# Side-chain replacements in an antibody Fv against collagen XVI

The target was a segment of the human collagen alpha-1(XVI) chain (COL16A1). The site consisted mainly of strands and adjoining loops, with aromatic side chains interspersed among polar and charged ones.

Target sequence: GFNLIHRLSLMKTSAIKKIRNPKGPLILRLGAAPVTQPTRRVFPRGLPEEFALVLTLLLKKHTHQKTWYLFQVTDANGYPQISLEVNSQERSLELRAQGQDGDFVSCIFPVPQLFDLRWHKLMLSVAGRVASVHVDCSSASSQPLGPRRPMRPVGHVFLGLDAEQGKPVSFDLQQVHIYCDP

Starting antibody Fv: VH: QVQLVESGGGLVKPGGSLRLSCAASGHTFSFWYMHWIRQAPGKGLEWVSYIYQYGSYTYYADSVKGRFTISRDNAKSSLYLQMNSLRAEDTAVYYCARTYGPGRYPFDYWGQGTLVTVSS VL: DIQMTQSPSSLSASVGDRVTITCQASQDISNYLNWYQQKPGKAPKLLIYAASLLQTGVPSRFSGSGSGTDFTFTISGLQPEDIATYYCQQYDNRPYTFGGGTKVEIK

Modelled complex:
């Protein structure tokens, strides 16, 4: 798997606070600086058609009124190729991706449990024409997903981007990985 | 091909009401944030309102706040603008347009517009 | 509100000429500036976004530059079909605001 903490240079970004946690893994406090890298650096061959995105994260109170991108890859023109959008008012995740026929395809996953101000493990799995979200390995939801355009290794990868103002979103992170064989 | 088609414009007296519609086709309407933009005859463009993809957030220009209500019906692929307490300065061609998100994206498709005339 | 000052308000040029339109924002908007073309009787059409990025299907004779408060839109070889009014628009912050427009005519 790909460790995005390394590929997004999170440990080398001085504005991101690293908090020692005597009860578990190191905590990365995001929101003070943009988390972005060129897609070619993060995914030099693009993101495979089948993958899993795994995060261990803590959503904060002030994100409860925001629409923001937990994860987004753009193209060279800054348009989204794939996004995992948090809609805090609906307490849901939406996966949005470029479709094969020039429009976007999407599916929506209710995730009210993510908004309780506690640590959660979130897994998004994309396999064929199905996407699934798992929270804490006990809560699962699957949705059909239309045929997608292959993600090209152009543009930029973002983690924690406010959808309206394009500013970094505050949340805490312990893990973010991509697995190419879910 | 993407199409946005406005309707419901017409002549209305000051203080009256009118409801505009924008029918969308050729794309998955529920993905898109929708906007109303207007253009008074012989004048420039003025942003009026937008609505999030599921209707959870709405925003209005100060000039129409409290008088206009934006709404959408994703099952019908339709956007609406309810205009109340109309004034002469609301006379304009009204366009619907889309963006990928609530901010920092361009209006990449526009409808052809519908004319609203507010006159005694 | 962010005010957008666009100049000139109108211009006339010959086919093949280089045409330049400027737009100034009342505060720093980074590169969040679009350019639209509106032909008579038609809706606006997006040409340039993010100050300098060409929308798909737009001819390469159109270009944009600038950041912060000062922006420039250029047509490098004016064609007869470019008769239109051109608008800049900021999308950094609400309300989204437009310049006053530049009407471009052929001599």
């Amino acid at each position: 798997g790909f460790n995005l903490i390394h590929r997004l240079s999170l440990m080398k970004t001085s504005a991101i606070k690293k908090i020692r946690n005597p009860k578990g893994p190191l905590i990365l406090r995001l929101g003070a600086a943009p988390v972005t890298q060129p897609t070619r650096r993060v995914f030099p061959r693009g993101l495979p058609e089948e993958f899993a995105l795994v995060l261990t994260l803590l959503l904060k109170k002030h994100t409860h009124q925001k629409t923001w991108y937990l994860f987004q890859v753009t193209d060279a023109n800054g348009y989204p190729q794939i996004s995992l959008e948090v809609n805090s008012q609906e307490r849901s995740l939406e996966l949005r991706a470029q479709g094969q026929d020039g429009d976007f395809v999407s599916c929506i996953f209710p995730v009210p449990q993510l908004f309780d101000l506690r640590w959660h493990k979130l897994m998004l799995s994309v396999a064929g024409r199905v996407a699934s979200v798992h929270v804490d390995c006990s809560s699962a939801s699957s949705q059909p997903l239309g045929p997608r355009r292959p993600m090209r290794p152009v543009g930029h990868v973002f983690l924690g981007l406010d959808a309206e103002q394009g500013k970094p979103v505050s949340f805490d992170l312990q893990q973010v990985h991509i697995y190419c064989d879910p | 091909q993407v199409q946005l088609v406005e309707s419901g414009g017409g002549l209305v007296k000051p203080g009256g009401s009118l409801r505009l519609s924008c029918a969308a086709s050729g794309h998955t309407f529920s993905f898109w944030y929708m906007h109303w933009i207007r253009q008074a005859p012989g004048k420039g463009l003025e942003w009026v309102s937008y609505i999030y993809q599921y209707g959870s957030y709405t925003y209005y220009a100060d000039s129409v706040k409290g008088r206009f209500t934006i709404s959408r019906d994703n099952a019908k692929s339709s956007l609406y603008l309810q205009m109340n307490s109309l004034r002469a300065e609301d006379t304009a061609v009204y366009y619907c347009a889309r963006t990928y998100g609530p901010g920092r994206y361009p209006f990449d498709y526009w409808g052809q517009g519908t004319l609203v005339t507010v006159s005694s | 509100d962010i005010q957008m000052t666009q100049s000139p308000s109108s211009l006339s040029a010959s086919v093949g000429d280089r045409v330049t339109i400027t737009c100034q924002a009342s505060q720093d908007i980074s590169n969040y500036l679009n350019w639209y073309q509106q032909k008579p009787g038609k809706a606006p059409k997006l040409l340039i976004y993010a100050a300098s990025l060409l929308q798909t299907g737009v001819p390469s004779r159109f270009s944009g530059s600038g950041s912060g408060t000062d922006f420039t839109f250029t047509i490098s070889g004016l064609q007869p079909e470019d008769i239109a009014t051109y608008y800049c628009q900021q999308y950094d912050n609400r309300p989204y605001t437009f310049g006053g427009g530049t009407k471009v005519e052929i001599k």

Residues were numbered sequentially along each chain, without an antibody numbering scheme. The target's strands presented Thr67, Tyr69, Glu85, Asn87, Glu94, Arg96, Asp103 and Phe104, while its loops supplied Asn77 to Pro80 and Ala163 to Lys167.

Binding was never measured, and every structure and outcome described here was computed. Each variant was built on, and compared with, the best design up to that point, termed the baseline.

## Heavy p.Trp32Phe

In CDR-H1, heavy p.Trp32Phe was predicted to weaken binding, and the starting design remained the baseline. The tryptophan had rested against target Phe104. Phenylalanine offered a smaller ring with no hydrogen-bonding group, but the variant could not be placed reliably on the target, so the cause remained uncertain.

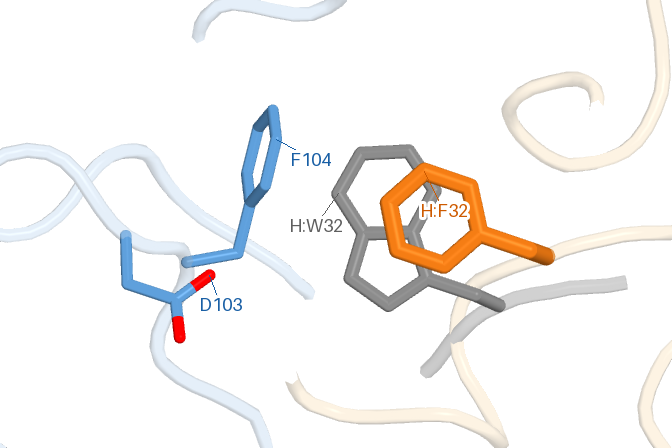
Heavy p.Trp32Phe, with the old side chain in gray, the new one in orange, and target Asp103 and Phe104 in blue. Only one of the repeated predictions is pictured each time, with dashes for its possible hydrogen bonds; only those that persist from model to model count as bonds in the text.

## Heavy p.Trp32Tyr

At the same position, heavy p.Trp32Tyr was predicted to strengthen binding greatly, and this variant became the baseline. Tyrosine gave up the packing against target Phe104 and only grazed Asp103. Elsewhere, heavy Tyr33 engaged target Glu164 and heavy Tyr100 met target Tyr79, while heavy Phe31, Gln53 and Tyr54 lost contacts. The new residue's own contacts did not explain the gain, which may have reflected a resettling of the surrounding loops.

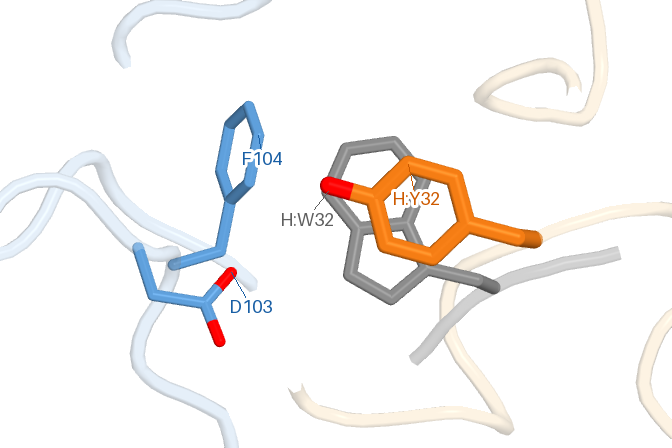
Heavy p.Trp32Tyr beside target Asp103 and Phe104.

## Heavy p.Tyr33Met

The neighbouring replacement, heavy p.Tyr33Met, was predicted to weaken binding severely and was discarded. Tyrosine had both packed against target Glu164 and hydrogen-bonded to it, whereas the methionine variant yielded no trustworthy arrangement of the complex. A flexible, uncharged side chain probably made up for neither the ring nor the polar interaction.

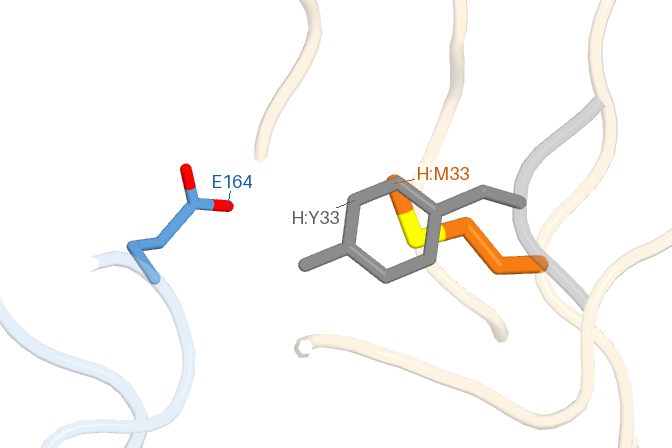
Heavy p.Tyr33Met with target Glu164.

## Heavy p.Tyr33Lys

Heavy p.Tyr33Lys left predicted binding essentially unchanged, so tyrosine stayed in the baseline. Lysine formed a salt bridge with target Glu164 in place of the earlier hydrogen bond and packing. Heavy Tyr50 also gained a hydrogen bond to that glutamate, while heavy Tyr52 lost contacts with target Thr67 and Asn87. Charge pairing may have roughly compensated for the missing ring.

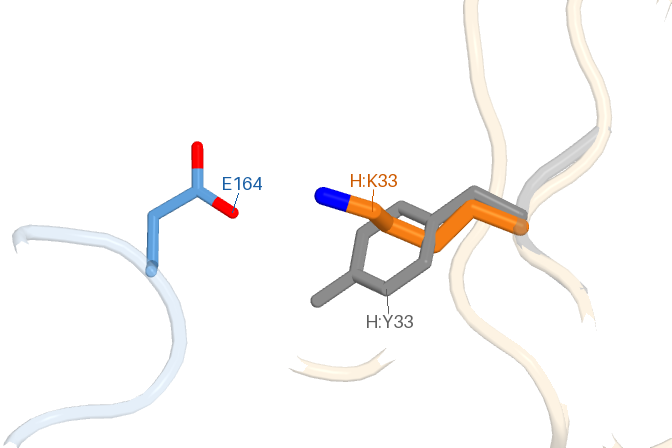
Heavy p.Tyr33Lys with target Glu164.

## Heavy p.Tyr105Phe

In CDR-H3, heavy p.Tyr105Phe made little difference to predicted binding and was not retained. Removing the hydroxyl cost a hydrogen bond to the backbone of target Gly78, but the ring still lay against Tyr79 and now against Gly78 too. Aromatic packing therefore seemed sufficient along this target loop.

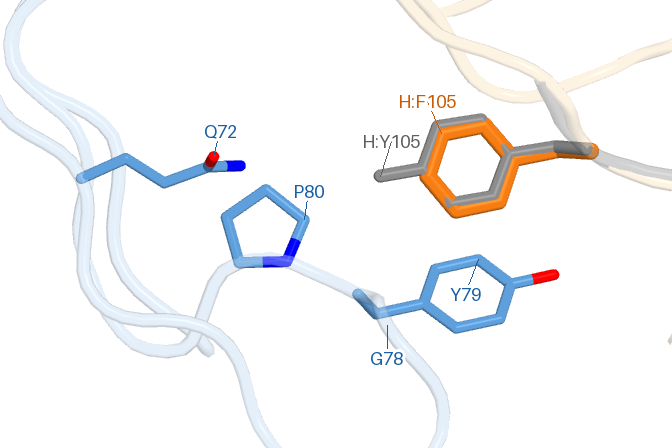
Heavy p.Tyr105Phe with target Gln72, Gly78, Tyr79 and Pro80.

## Heavy p.Tyr33Trp

Heavy p.Tyr33Trp was predicted to strengthen binding and joined heavy p.Trp32Tyr in the baseline. Tryptophan lost the hydrogen bond to target Glu164 but kept the packing and extended it to Thr67. Heavy Tyr50 now hydrogen-bonded to the glutamate, although heavy Gly101 and Pro102 lost contacts with target Arg96 and Tyr69, respectively. The broader indole plausibly filled the space between the target's strand and loop more completely than tyrosine had.

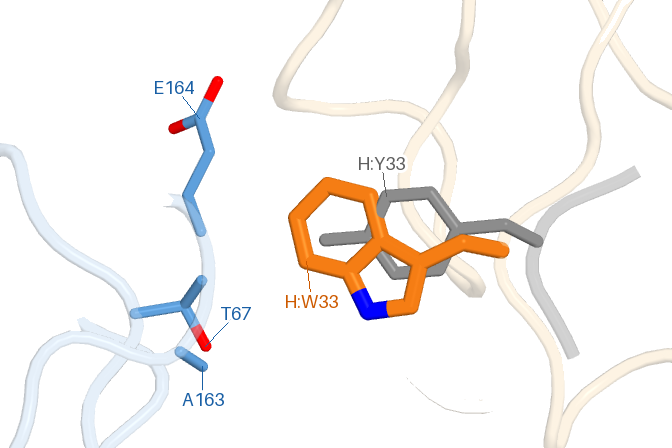
Heavy p.Tyr33Trp with target Thr67, Ala163 and Glu164.

## Heavy p.Gly101Thr

Predicted binding stayed about level with heavy p.Gly101Thr, and the baseline was kept. This CDR-H3 glycine had made no persistent contact with the target. Threonine packed against target Tyr69 and Ala163 and hydrogen-bonded to the Ala163 backbone. The added contacts brought no clear benefit, perhaps because of offsetting losses, such as the hydrogen bond between heavy Gln53 and target Arg96.

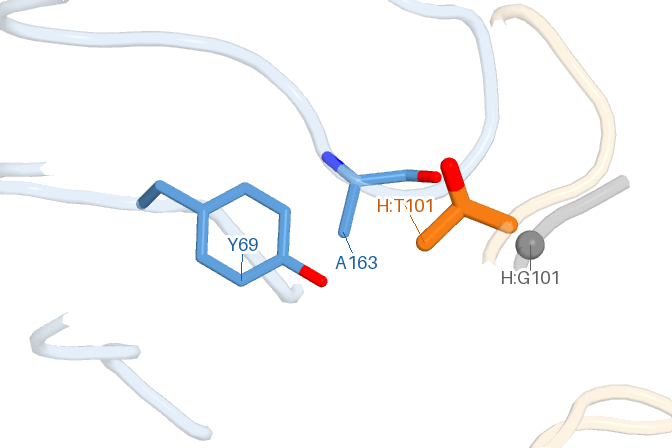
Heavy p.Gly101Thr beside target Tyr69 and Ala163.

## Heavy p.Gln53Thr

The CDR-H2 replacement heavy p.Gln53Thr was predicted to have no appreciable effect on binding and was not carried forward. Glutamine had hydrogen-bonded to target Glu94 and Arg96, whereas the shorter threonine found no lasting partner. Those bonds apparently contributed little on balance, as can happen when polar groups are equally well satisfied by water, though new light-chain hydrogen bonds may also have compensated.

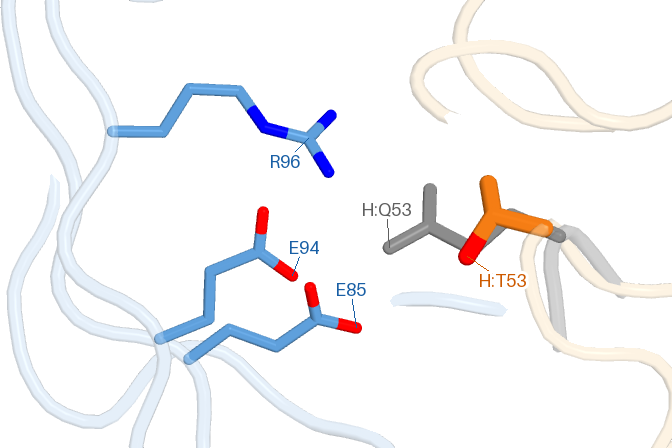
Heavy p.Gln53Thr with target Glu85, Glu94 and Arg96.

## Heavy p.Tyr52Ala

Heavy p.Tyr52Ala was predicted to weaken binding sharply, leaving the baseline as it was. This CDR-H2 tyrosine had hydrogen-bonded to target Thr67, Glu85 and Asn87 while packing against Thr67 and Asn87. Alanine merely brushed target Glu164, and the antibody shifted on the site, rearranging the CDR-H1 contacts around target Asp103. The shift suggested that the tyrosine had anchored the Fv on these polar strands.

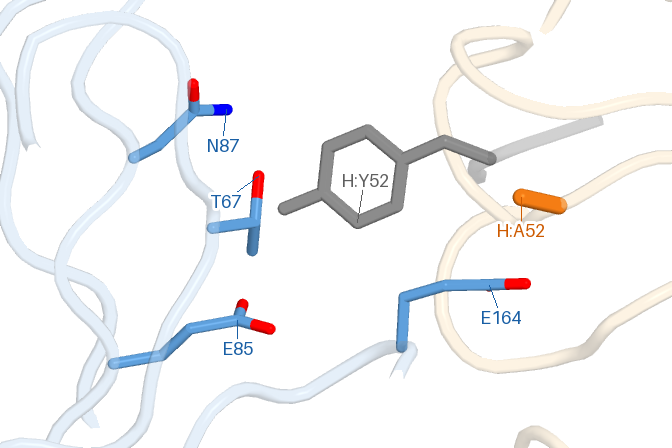
Heavy p.Tyr52Ala with target Thr67, Glu85, Asn87 and Glu164.

## Heavy p.Tyr54Glu

Further along CDR-H2, heavy p.Tyr54Glu was predicted to weaken binding greatly and was set aside. Tyrosine had lain against target Glu94 and hydrogen-bonded to it. No dependable binding geometry emerged for the variant, but placing a carboxylate near that acidic residue would be expected to add repulsion to the loss of the ring.

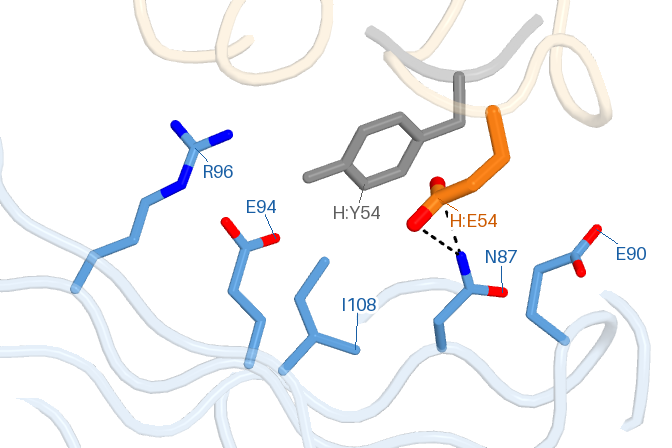
Heavy p.Tyr54Glu with target Asn87, Glu90, Glu94, Arg96 and Ile108.

## Heavy p.Gly101Asn

The variant carrying heavy p.Gly101Asn was predicted to bind more strongly and became the baseline. Where glycine had lacked a stable contact, asparagine packed against target Tyr69 and Ala163 and hydrogen-bonded to Tyr69. Light Asp92 also gained a salt bridge with target Lys167, while heavy Tyr100 lost some packing. Since threonine had reached the same target residues without benefit, the advantage may have come from the amide's bond to Tyr69 or from a loop shape more accessible to asparagine.

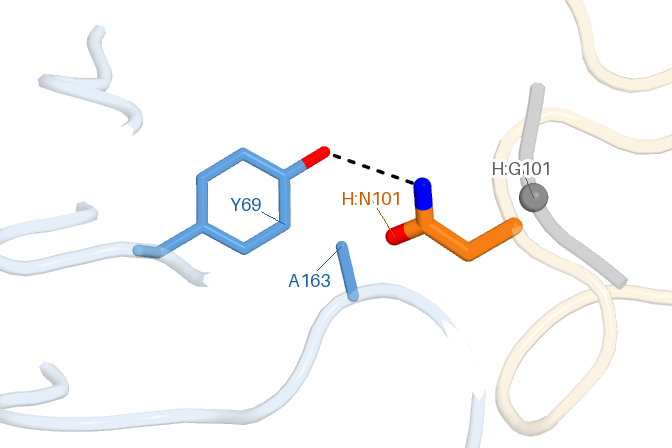
Heavy p.Gly101Asn beside target Tyr69 and Ala163.

## Light p.Arg94Thr

In CDR-L3, light p.Arg94Thr scarcely altered predicted binding, and arginine was kept. It had formed a salt bridge with target Glu164 and packed against Gln165, whereas threonine made only glancing contact with Gln165. The salt bridge appeared dispensable, possibly because the heavy chain already engaged that glutamate closely.

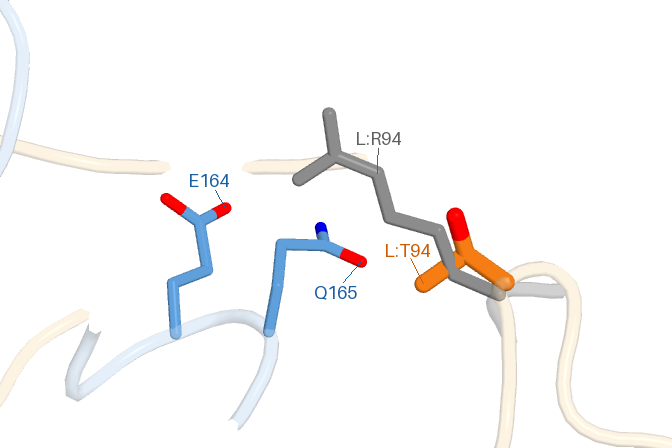
Light p.Arg94Thr with target Glu164 and Gln165.

## Heavy p.Gln53Lys

Heavy p.Gln53Lys was predicted to weaken binding slightly and was not adopted. In this baseline, glutamine hydrogen-bonded to target Glu85 and Arg96. Lysine formed salt bridges with target Glu85 and Glu94 but also brought its positive charge close to Arg96. Repulsion, together with the cost of stripping water from a charged group, may have just outweighed the new pairings.

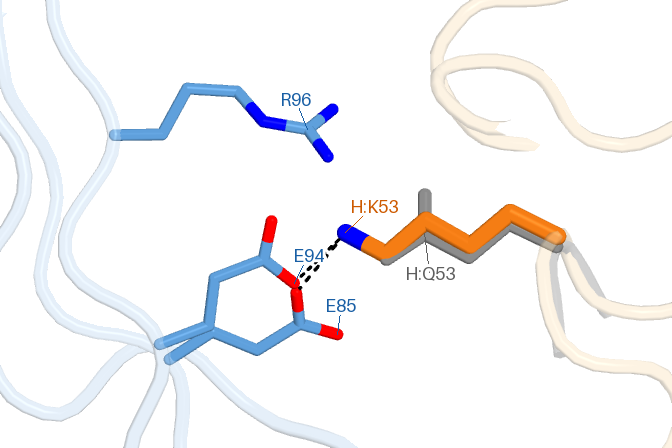
Heavy p.Gln53Lys with target Glu85, Glu94 and Arg96.

## Heavy p.Tyr100Glu

For heavy p.Tyr100Glu, a large weakening of binding was predicted, and the baseline stood. This CDR-H3 tyrosine had packed against target Pro80 and Phe104 and hydrogen-bonded to Arg96. Glutamate contacted only target Tyr79 and formed no salt bridge with the arginine. Heavy Asn101, heavy Tyr105 and light Tyr49 also lost packing, suggesting that the ring had both covered a nonpolar patch and supported neighbouring contacts.

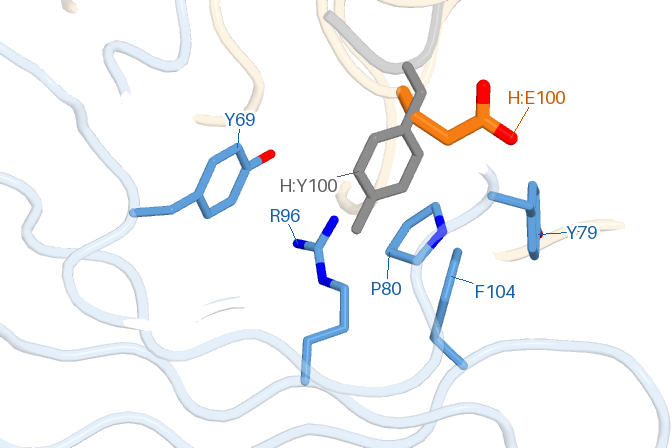
Heavy p.Tyr100Glu with target Tyr69, Tyr79, Pro80, Arg96 and Phe104.

## Heavy p.Trp32Tyr/p.Tyr33Trp/p.Gly101Asn

The best design of the series carried heavy p.Trp32Tyr/p.Tyr33Trp/p.Gly101Asn with an unchanged light chain. It was predicted to bind far more strongly than the starting Fv, and its interface was modelled with confidence.

Final sequence: VH: QVQLVESGGGLVKPGGSLRLSCAASGHTFSFYWMHWIRQAPGKGLEWVSYIYQYGSYTYYADSVKGRFTISRDNAKSSLYLQMNSLRAEDTAVYYCARTYNPGRYPFDYWGQGTLVTVSS VL: DIQMTQSPSSLSASVGDRVTITCQASQDISNYLNWYQQKPGKAPKLLIYAASLLQTGVPSRFSGSGSGTDFTFTISGLQPEDIATYYCQQYDNRPYTFGGGTKVEIK

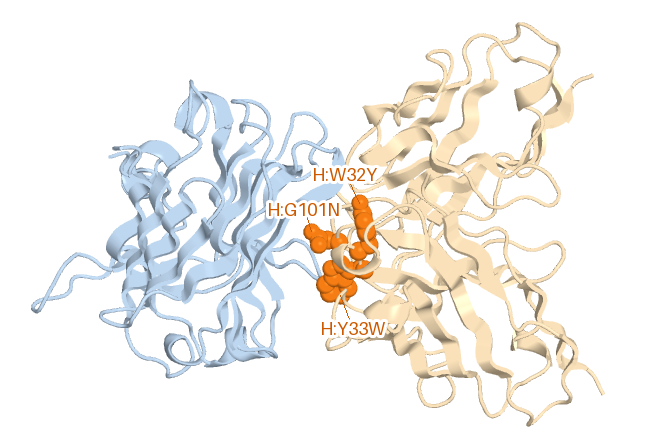
The whole final complex, with the target in pale blue, the antibody in pale orange and the side chains of heavy p.Trp32Tyr/p.Tyr33Trp/p.Gly101Asn as orange spheres.

## What the predictions favoured

The predictions favoured an interface carried by heavy-chain aromatic residues: Tyr52 against target Thr67, Glu85 and Asn87, heavy Tyr54 against target Glu94, and heavy Tyr100 across target Pro80, Arg96 and Phe104. Heavy position 33 did best with tryptophan spanning target Thr67 and Glu164, and heavy position 101 with asparagine bonded to target Tyr69. Tyrosine was strongly preferred at heavy position 32, although its direct contacts did not show why.

There was more latitude at heavy position 105, which accepted phenylalanine, and at heavy position 53 and light position 94, which each accepted threonine. Within the heavy chain, the predictions argued strongly against methionine at 33, alanine at 52 and glutamate at 54 or 100, plainly against phenylalanine at 32, and mildly against lysine at 53, where its charge lay close to target Arg96.